# Shaping an antibody Fv against a DUF4926 domain-containing protein

The target was a DUF4926 domain-containing protein from Cyanobacteriota: MIEPQLFDVIELLVDLPEFNLSLGARGAIVDCYSDGNYEIEFSDRDGETIALCTLSSNQFVVVWQAQTKRWLLVSEQLATVVDRLSEEEQKQVLNFALSLCQK

The starting Fv, with its heavy chain (HC) and light chain (LC) each numbered sequentially: VH: EVQLVQSGAEVKKPGSSVKVSCKASGGTFRNSIFSWVRQAPGQGLEWMGGIIVLLDTANYAQKFQGRVTITADESTSTAYMELSSLRSEDTAVYYCARFEPGGSTEISWGQGTLVTVSS VL: NFMLTQPHSVSESPGKTVTISCTRSSGNIGNTNLYWYQQRPGSAPTTVIYRNSNRASGVPDRFSGSIDSSSNSASLTISGLKTEDEADYYCQSLSVGGAIRVFGGGTKLTVL

The predicted pose of the binder on its target:
Amino acid sequence: MIEPQLFDVIELLVDLPEFNLSLGARGAIVDCYSDGNYEIEFSDRDGETIALCTLSSNQFVVVWQAQTKRWLLVSEQLATVVDRLSEEEQKQVLNFALSLCQK
Amino acid sequence: EVQLVQSGAEVKKPGSSVKVSCKASGGTFRNSIFSWVRQAPGQGLEWMGGIIVLLDTANYAQKFQGRVTITADESTSTAYMELSSLRSEDTAVYYCARFEPGGSTEISWGQGTLVTVSS
Amino acid sequence: NFMLTQPHSVSESPGKTVTISCTRSSGNIGNTNLYWYQQRPGSAPTTVIYRNSNRASGVPDRFSGSIDSSSNSASLTISGLKTEDEADYYCQSLSVGGAIRVFGGGTKLTVL
């Protein structure tokens, strides 16, 4: 199971309109709190910080692991997201994936 | 307890280089960000650059780009700053500062290293 | 690029309260964390406030930090001034993942 760690790069799974950030925006984990929340720093192309947000792990997915310096596979990202879903929702995802295999 | 011990004072000639060390104890060295900050006599604090140890990624202030090299050695828990092409205006106290994110955002400071550049 | 501007000096009598300002020239001061350092003569700096308003370990509760987004500034407030508070005080904007690490020019606090 992929646990978010310090300096990992994440992608948002939600909009954060108060920070002018959209789903899919990327940031870096800059603090890991004892309550299981994370501080995420979002920067522009020049490296200037545009937002510092406290997020829970269900608001993002890790896309790059600092410890191993590797990009996570889409399948690894998907497993993390699917693990948050109800059993019924997981069945819907499975059915969609099977329909893609039959094309 | 986090402690930072820097190398001793140095007297250098113009045009030479100096390498200052910063030995860390306590905390988790690889999770640290080290900054190097200097203070000329009677002046304020000036950020020179820093390194994210885990990523081995150094960033430098534009003023020092090309003259400063910042490194870290996990095996000895030591950060280094090397400043080349020294001039008299580089005479200052050089501090290392350790920032360890992850539930604690307290920044620890080394004792400082006086570098005097004179002919 | 931005600057953090502090008054050059402030003074106040023992037992009174002083506020040291730190104003950011451009960009939102709330986008990064703001730190305050104390430097006594002949000594290395020490951390007083981290992340805008949190006191570092061992710092008396008469020290407090705050952010004012409307004036784009931070403040260090020291109440019940003591002679040992006489020092230079620096603010710093610190970004862990970004390239921005900017110090204010420093404020000399005199306790008369």

All structures and binding outcomes described here were predicted by computation, and none was measured.

## Around target Leu6, Phe7 and the acidic side chains

I'd call HC Asn31→Pro + LC Arg51→Gln a heavy loss for predicted binding, relative to the starting design. HC Asn31 had rested against target Leu6, while LC Arg51 had formed salt bridges with target Asp31 and Glu39 and a hydrogen bond with target Tyr33. The variant could not be placed reliably on the target. Proline restricts the backbone and glutamine lacks arginine's charge, so either substitution could have been responsible.

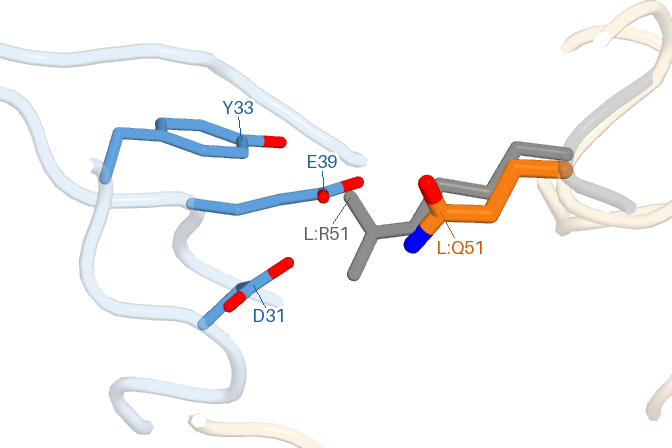
LC Arg51→Gln overlaid on the earlier pose, with the old side chain gray, the new one orange, and target Asp31, Tyr33 and Glu39 blue. In every panel, a dashed line is a polar contact in that particular model; a bond that most other predictions lack is treated as absent in the text.

The predicted effect of HC Gly102→Ser on binding was a large reduction. This CDR-H3 glycine had hydrogen-bonded through its backbone to target Asp31. Serine may have altered the loop's preferred shape, but without a trustworthy model of the complex the cause remained unclear.

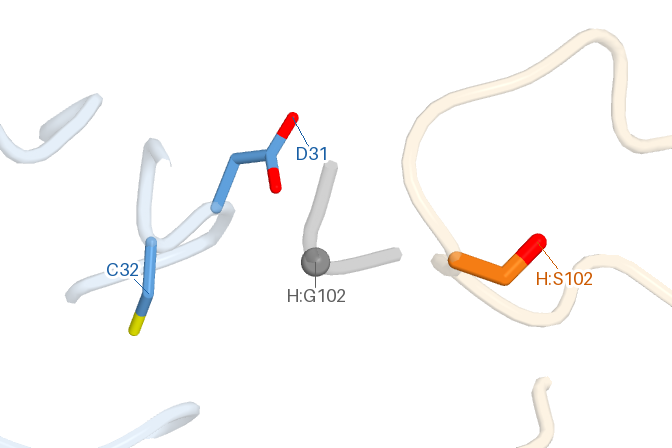
HC Gly102→Ser overlaid on the earlier pose, beside target Asp31 and Cys32.

Once HC Ile52→Val + LC Ser95→Glu was introduced, the Fv became a much weaker binder in the prediction. HC Ile52 had lain against target Phe7, and LC Ser95 had hydrogen-bonded to target Glu41 and Thr49. No dependable pose emerged. Valine shortens a hydrophobic side chain and glutamate brings negative charge toward an acidic patch, so both were plausible culprits.

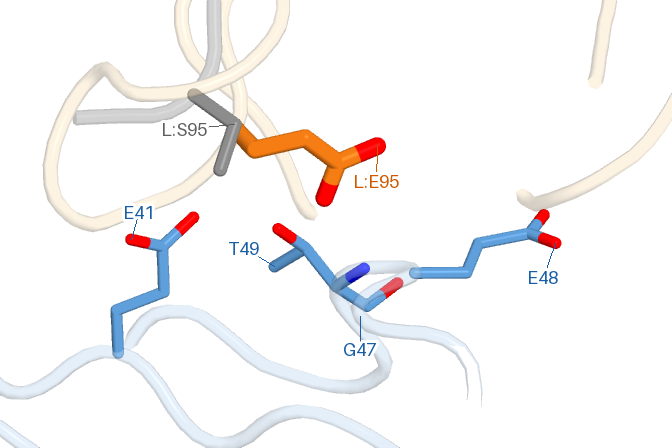
LC Ser95→Glu overlaid on the earlier pose, near target Glu41, Gly47, Glu48 and Thr49.

Predicted binding strength for HC Gly103→Pro + LC Arg51→Tyr was far lower than for the starting sequence, which remained the working design. HC Gly103 had only grazed target Asp31 and Cys32, whereas LC Arg51 had paired with target Asp31 and Glu39. The variant's placement was again uncertain, and a stiffened CDR-H3 could not be told apart from a lost charge as the cause.

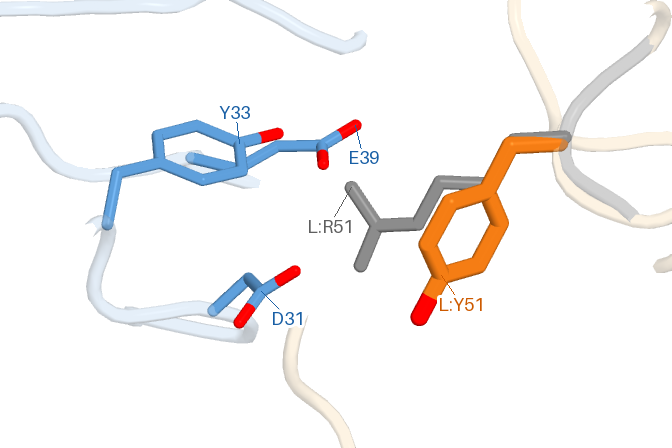
LC Arg51→Tyr overlaid on the earlier pose, with target Asp31, Tyr33 and Glu39.

## The CDR3 loops and the target's strands

The HC Gly102→Lys + LC Gly97→Phe change was predicted to help, and this variant became the working design. LC Phe97 kept the backbone hydrogen bond to target Glu41 and added packing against target Phe7 and Ala28. HC Lys102 gave up glycine's hydrogen bond and merely brushed target Asp31, while LC Phe2 came against target Glu48. Covering hydrophobic strand residues with a ring was an appealing explanation, although the substitutions were not tested separately. Evidently HC position 102 did not always require glycine.

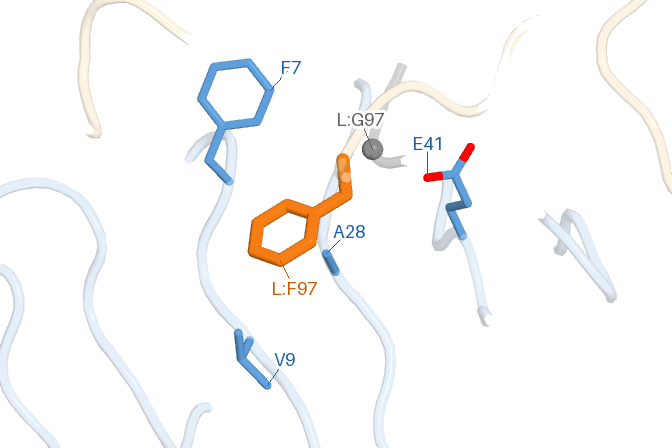
LC Gly97→Phe with target Phe7, Val9, Ala28 and Glu41.

I'd call LC Arg101→Met a big win for predicted binding, and it was carried forward. Neither side chain at this CDR-L3 position touched the target consistently, so the contacts did not explain the gain. An indirect effect on loop shape or chain pairing was possible.

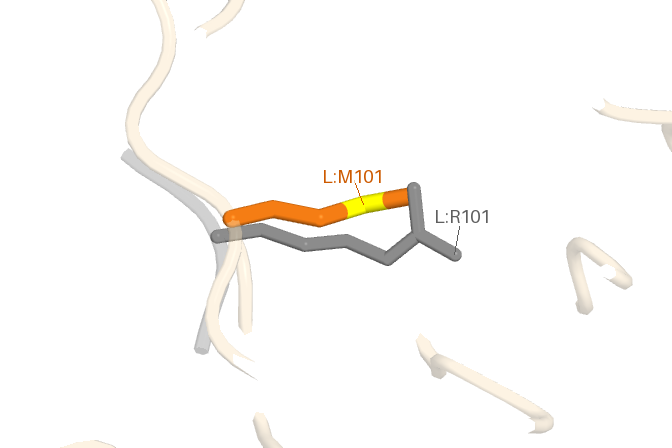
LC Arg101→Met, with no target residue close enough to be drawn.

The computed effect of LC Arg51→Ser, judged against the working design, was about neutral, and arginine stayed. In this background it had hydrogen-bonded to target Tyr33 and formed a salt bridge with target Glu39, while serine made no lasting contact. Such polar interactions may contribute little when water competes for them. This result cautioned against blaming the earlier paired losses on LC Arg51's removal alone.

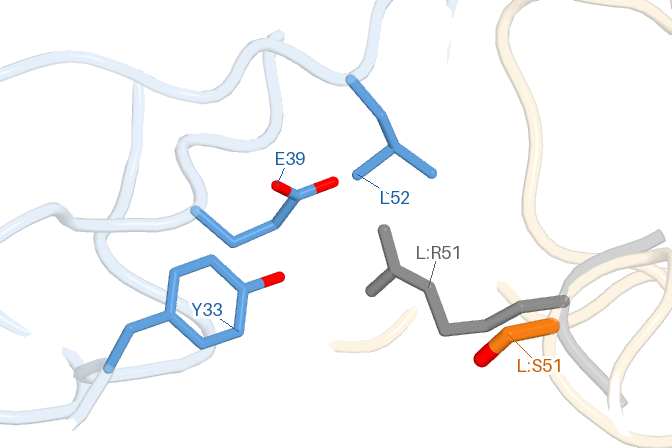
LC Arg51→Ser with target Tyr33, Glu39 and Leu52.

## The target's loops and the region around its Asp31

With HC Arg30→His + LC Ser95→Tyr in place, the Fv was modelled as a weaker binder, and neither substitution was kept. HC position 30 lost only a glancing contact with target Gln67. LC Ser95 had hydrogen-bonded to the backbone and side chain of target Thr49, whereas tyrosine leaned on target Glu41 and Gly47. Losing that close polar fit may have outweighed a salt bridge gained between LC Arg24 and target Glu48, although the histidine could also have contributed.

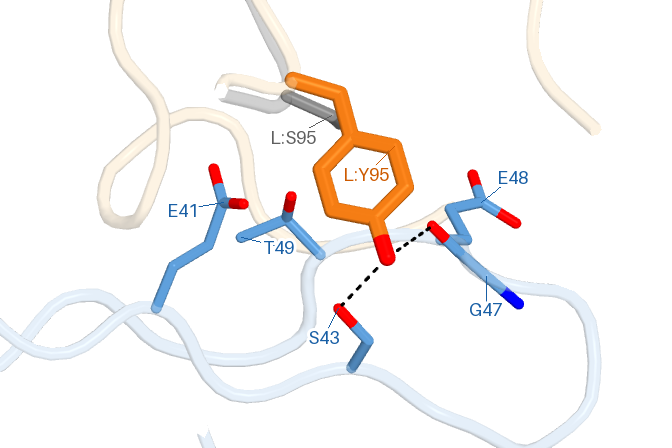
LC Ser95→Tyr with target Glu41, Ser43, Gly47, Glu48 and Thr49.

Computed binding strength for HC Leu54→Asp + HC Gly103→Glu was lower than for the working design, which stood unchanged. HC Asp54 still touched target Phe7, but traded leucine's contact with target Gln67 for a backbone hydrogen bond to target Lys69. HC Glu103 kept a backbone bond to target Asp31 and reached target Tyr33 and Ser34, while HC Pro101 lost its packing against target Asp31. The new contacts may not have repaid the cost of bringing more negative charge to an acidic target.

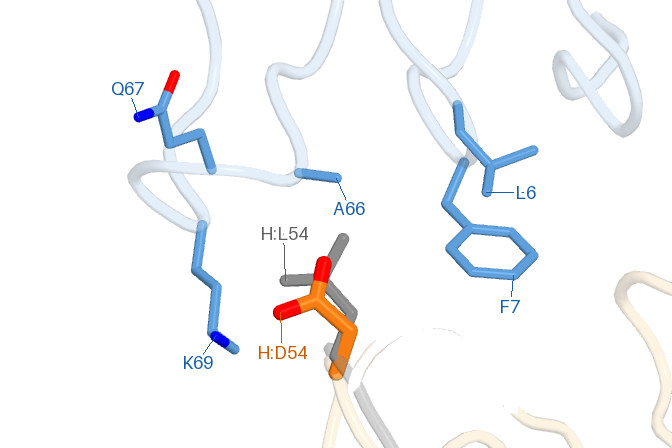
HC Leu54→Asp with target Leu6, Phe7, Ala66, Gln67 and Lys69.

The HC Thr105→Lys + LC Asn33→Tyr change helped in the prediction, and both substitutions entered the working design. HC Lys105 formed a salt bridge with target Asp31, where threonine had made no stable contact. LC Tyr33 lay against target Leu52, as asparagine had. Elsewhere, HC Leu54 gained a backbone hydrogen bond to target Lys69, HC Lys102 met target Leu6, and LC Phe97 reached target Val9, while HC Pro101 and HC Gly103 lost contacts with target Asp31. Charge pairing, a broader packing surface or the wider adjustment could each have contributed.

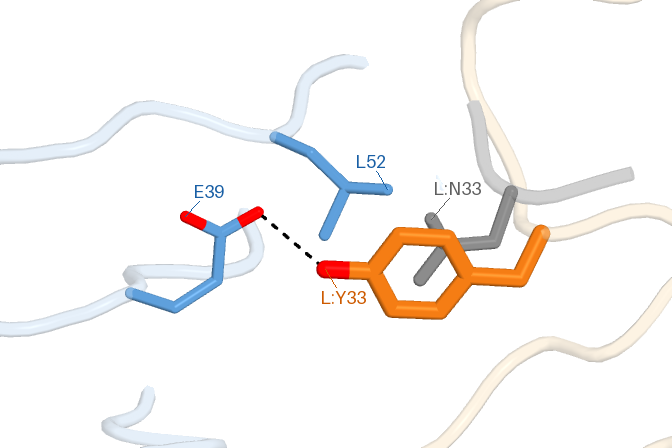
LC Asn33→Tyr with target Glu39 and Leu52.

## Around target Thr49 and Leu52

I'd call LC Ser95→His a loss for predicted binding, so serine stayed. Histidine still hydrogen-bonded to target Thr49, but no longer to its backbone. LC Ile100 came away from target Gly47 and Glu48, and LC Phe97 from target Val9, although LC Arg24 gained a salt bridge with target Glu48. This single substitution suggested that the site needed a small polar residue, in keeping with the glutamate and tyrosine variants.

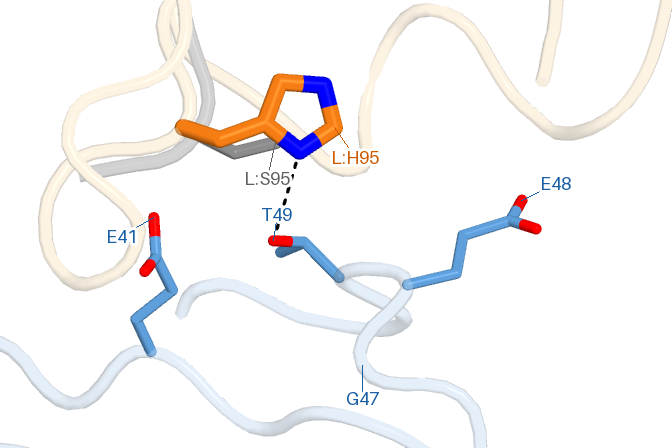
LC Ser95→His with target Glu41, Gly47, Glu48 and Thr49.

The modelled effect of HC Lys102→Gly + LC Thr32→Asn on binding was a reduction, and the pair was dropped. Restoring glycine replaced lysine's packing against target Leu6 with faint contacts to target Leu6 and Asp31. LC Asn32 kept threonine's packing against target Thr49 and added a hydrogen bond, but LC Ser95 lost its bond to that residue's backbone. LC Phe2 and LC Ile100 also lost contact with target Glu48 and Gly47, respectively. Either substitution might have caused the decline.

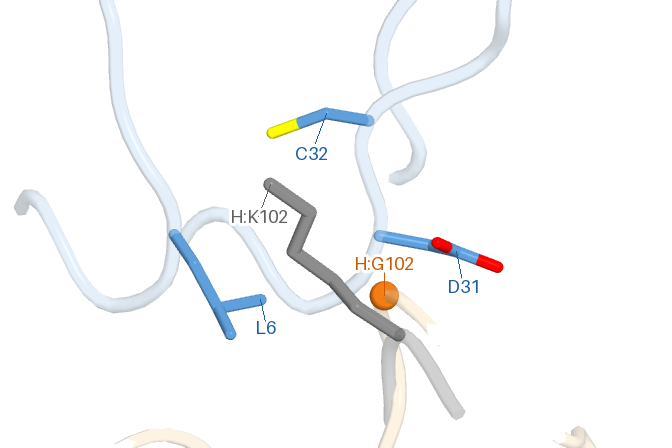
HC Lys102→Gly with target Leu6, Asp31 and Cys32.

Once LC Tyr33→His was introduced, the Fv was predicted to bind about as tightly as before, and tyrosine was retained. Histidine preserved the packing against target Leu52 and hydrogen-bonded to target Glu39, which also gained a salt bridge from LC Arg51. Either ring seemed adequate, and polar contacts to target Glu39 again made no evident difference.

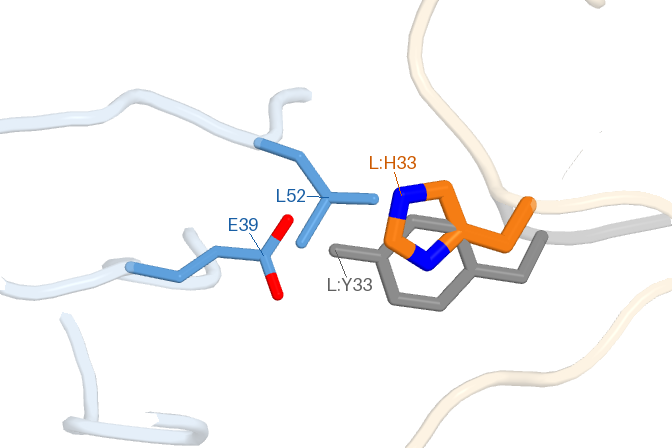
LC Tyr33→His with target Glu39 and Leu52.

## CDR-L3 beside target Glu41

Predicted binding strength for LC Val96→Tyr was far lower than for the working design, so valine stayed. Tyrosine kept the contact with target Val30 and the backbone hydrogen bond to target Glu41, and also pressed against that glutamate. Meanwhile, HC Pro101 lost its packing against target Phe7. The larger ring may have crowded the interface, though these modest contact changes did not fully explain so large a drop.

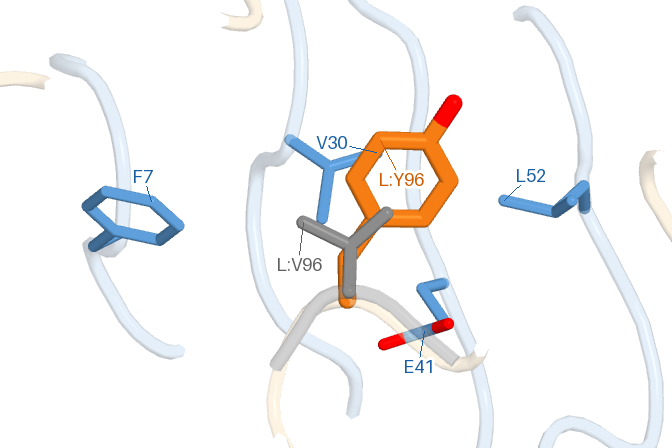
LC Val96→Tyr with target Phe7, Val30, Glu41 and Leu52.

The LC Phe97→Tyr change seemed to do essentially nothing to predicted binding and was not adopted. Tyrosine retained the packing against target Phe7 and Ala28 and the backbone bond to target Glu41, but lost the contact with target Val9. The shared aromatic ring was probably what mattered.

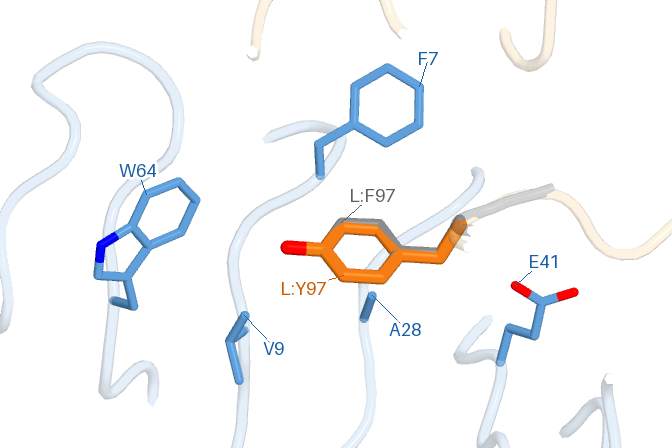
LC Phe97→Tyr with target Phe7, Val9, Ala28, Glu41 and Trp64.

## The interface as a whole

The best design carried HC Gly102→Lys + HC Thr105→Lys + LC Asn33→Tyr + LC Gly97→Phe + LC Arg101→Met. It was predicted to bind far better than the starting Fv, with a confidently modelled interface.

Its sequence was: VH: EVQLVQSGAEVKKPGSSVKVSCKASGGTFRNSIFSWVRQAPGQGLEWMGGIIVLLDTANYAQKFQGRVTITADESTSTAYMELSSLRSEDTAVYYCARFEPKGSKEISWGQGTLVTVSS VL: NFMLTQPHSVSESPGKTVTISCTRSSGNIGNTYLYWYQQRPGSAPTTVIYRNSNRASGVPDRFSGSIDSSSNSASLTISGLKTEDEADYYCQSLSVFGAIMVFGGGTKLTVL

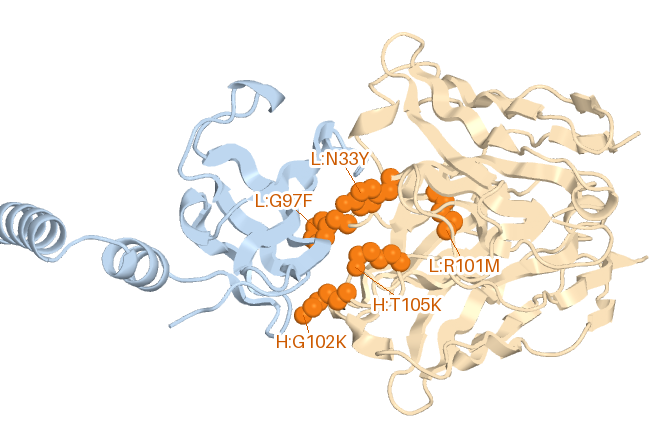
The final complex, with the target pale blue, the binder pale orange, and side chains that differ from the start shown as orange spheres.

The predictions favored hydrophobic cover for target Leu6, Phe7 and the neighboring strands. HC Ile33, Ile52, Leu54, Leu55 and Pro101 gathered around target Phe7, joined by an aromatic ring at LC position 97, while compact LC Val96 met target Val30. The backbone of these LC residues held target Glu41, and a small serine at LC position 95 best suited target Thr49. Methionine was strongly preferred to arginine at LC position 101, despite making no steady contact.

Lysines at HC positions 102 and 105, beside target Leu6 and Asp31, and a ring at LC position 33, over target Leu52, also belonged to the favored design, although each arrived with another substitution. Polar contacts to target Glu39 appeared optional. The predictions argued against bulk at LC positions 95 and 96 and against serine at HC position 102. Less certainly, because they appeared only in paired substitutions, new acidic side chains facing this acidic target and new prolines in the HC loops were also best avoided.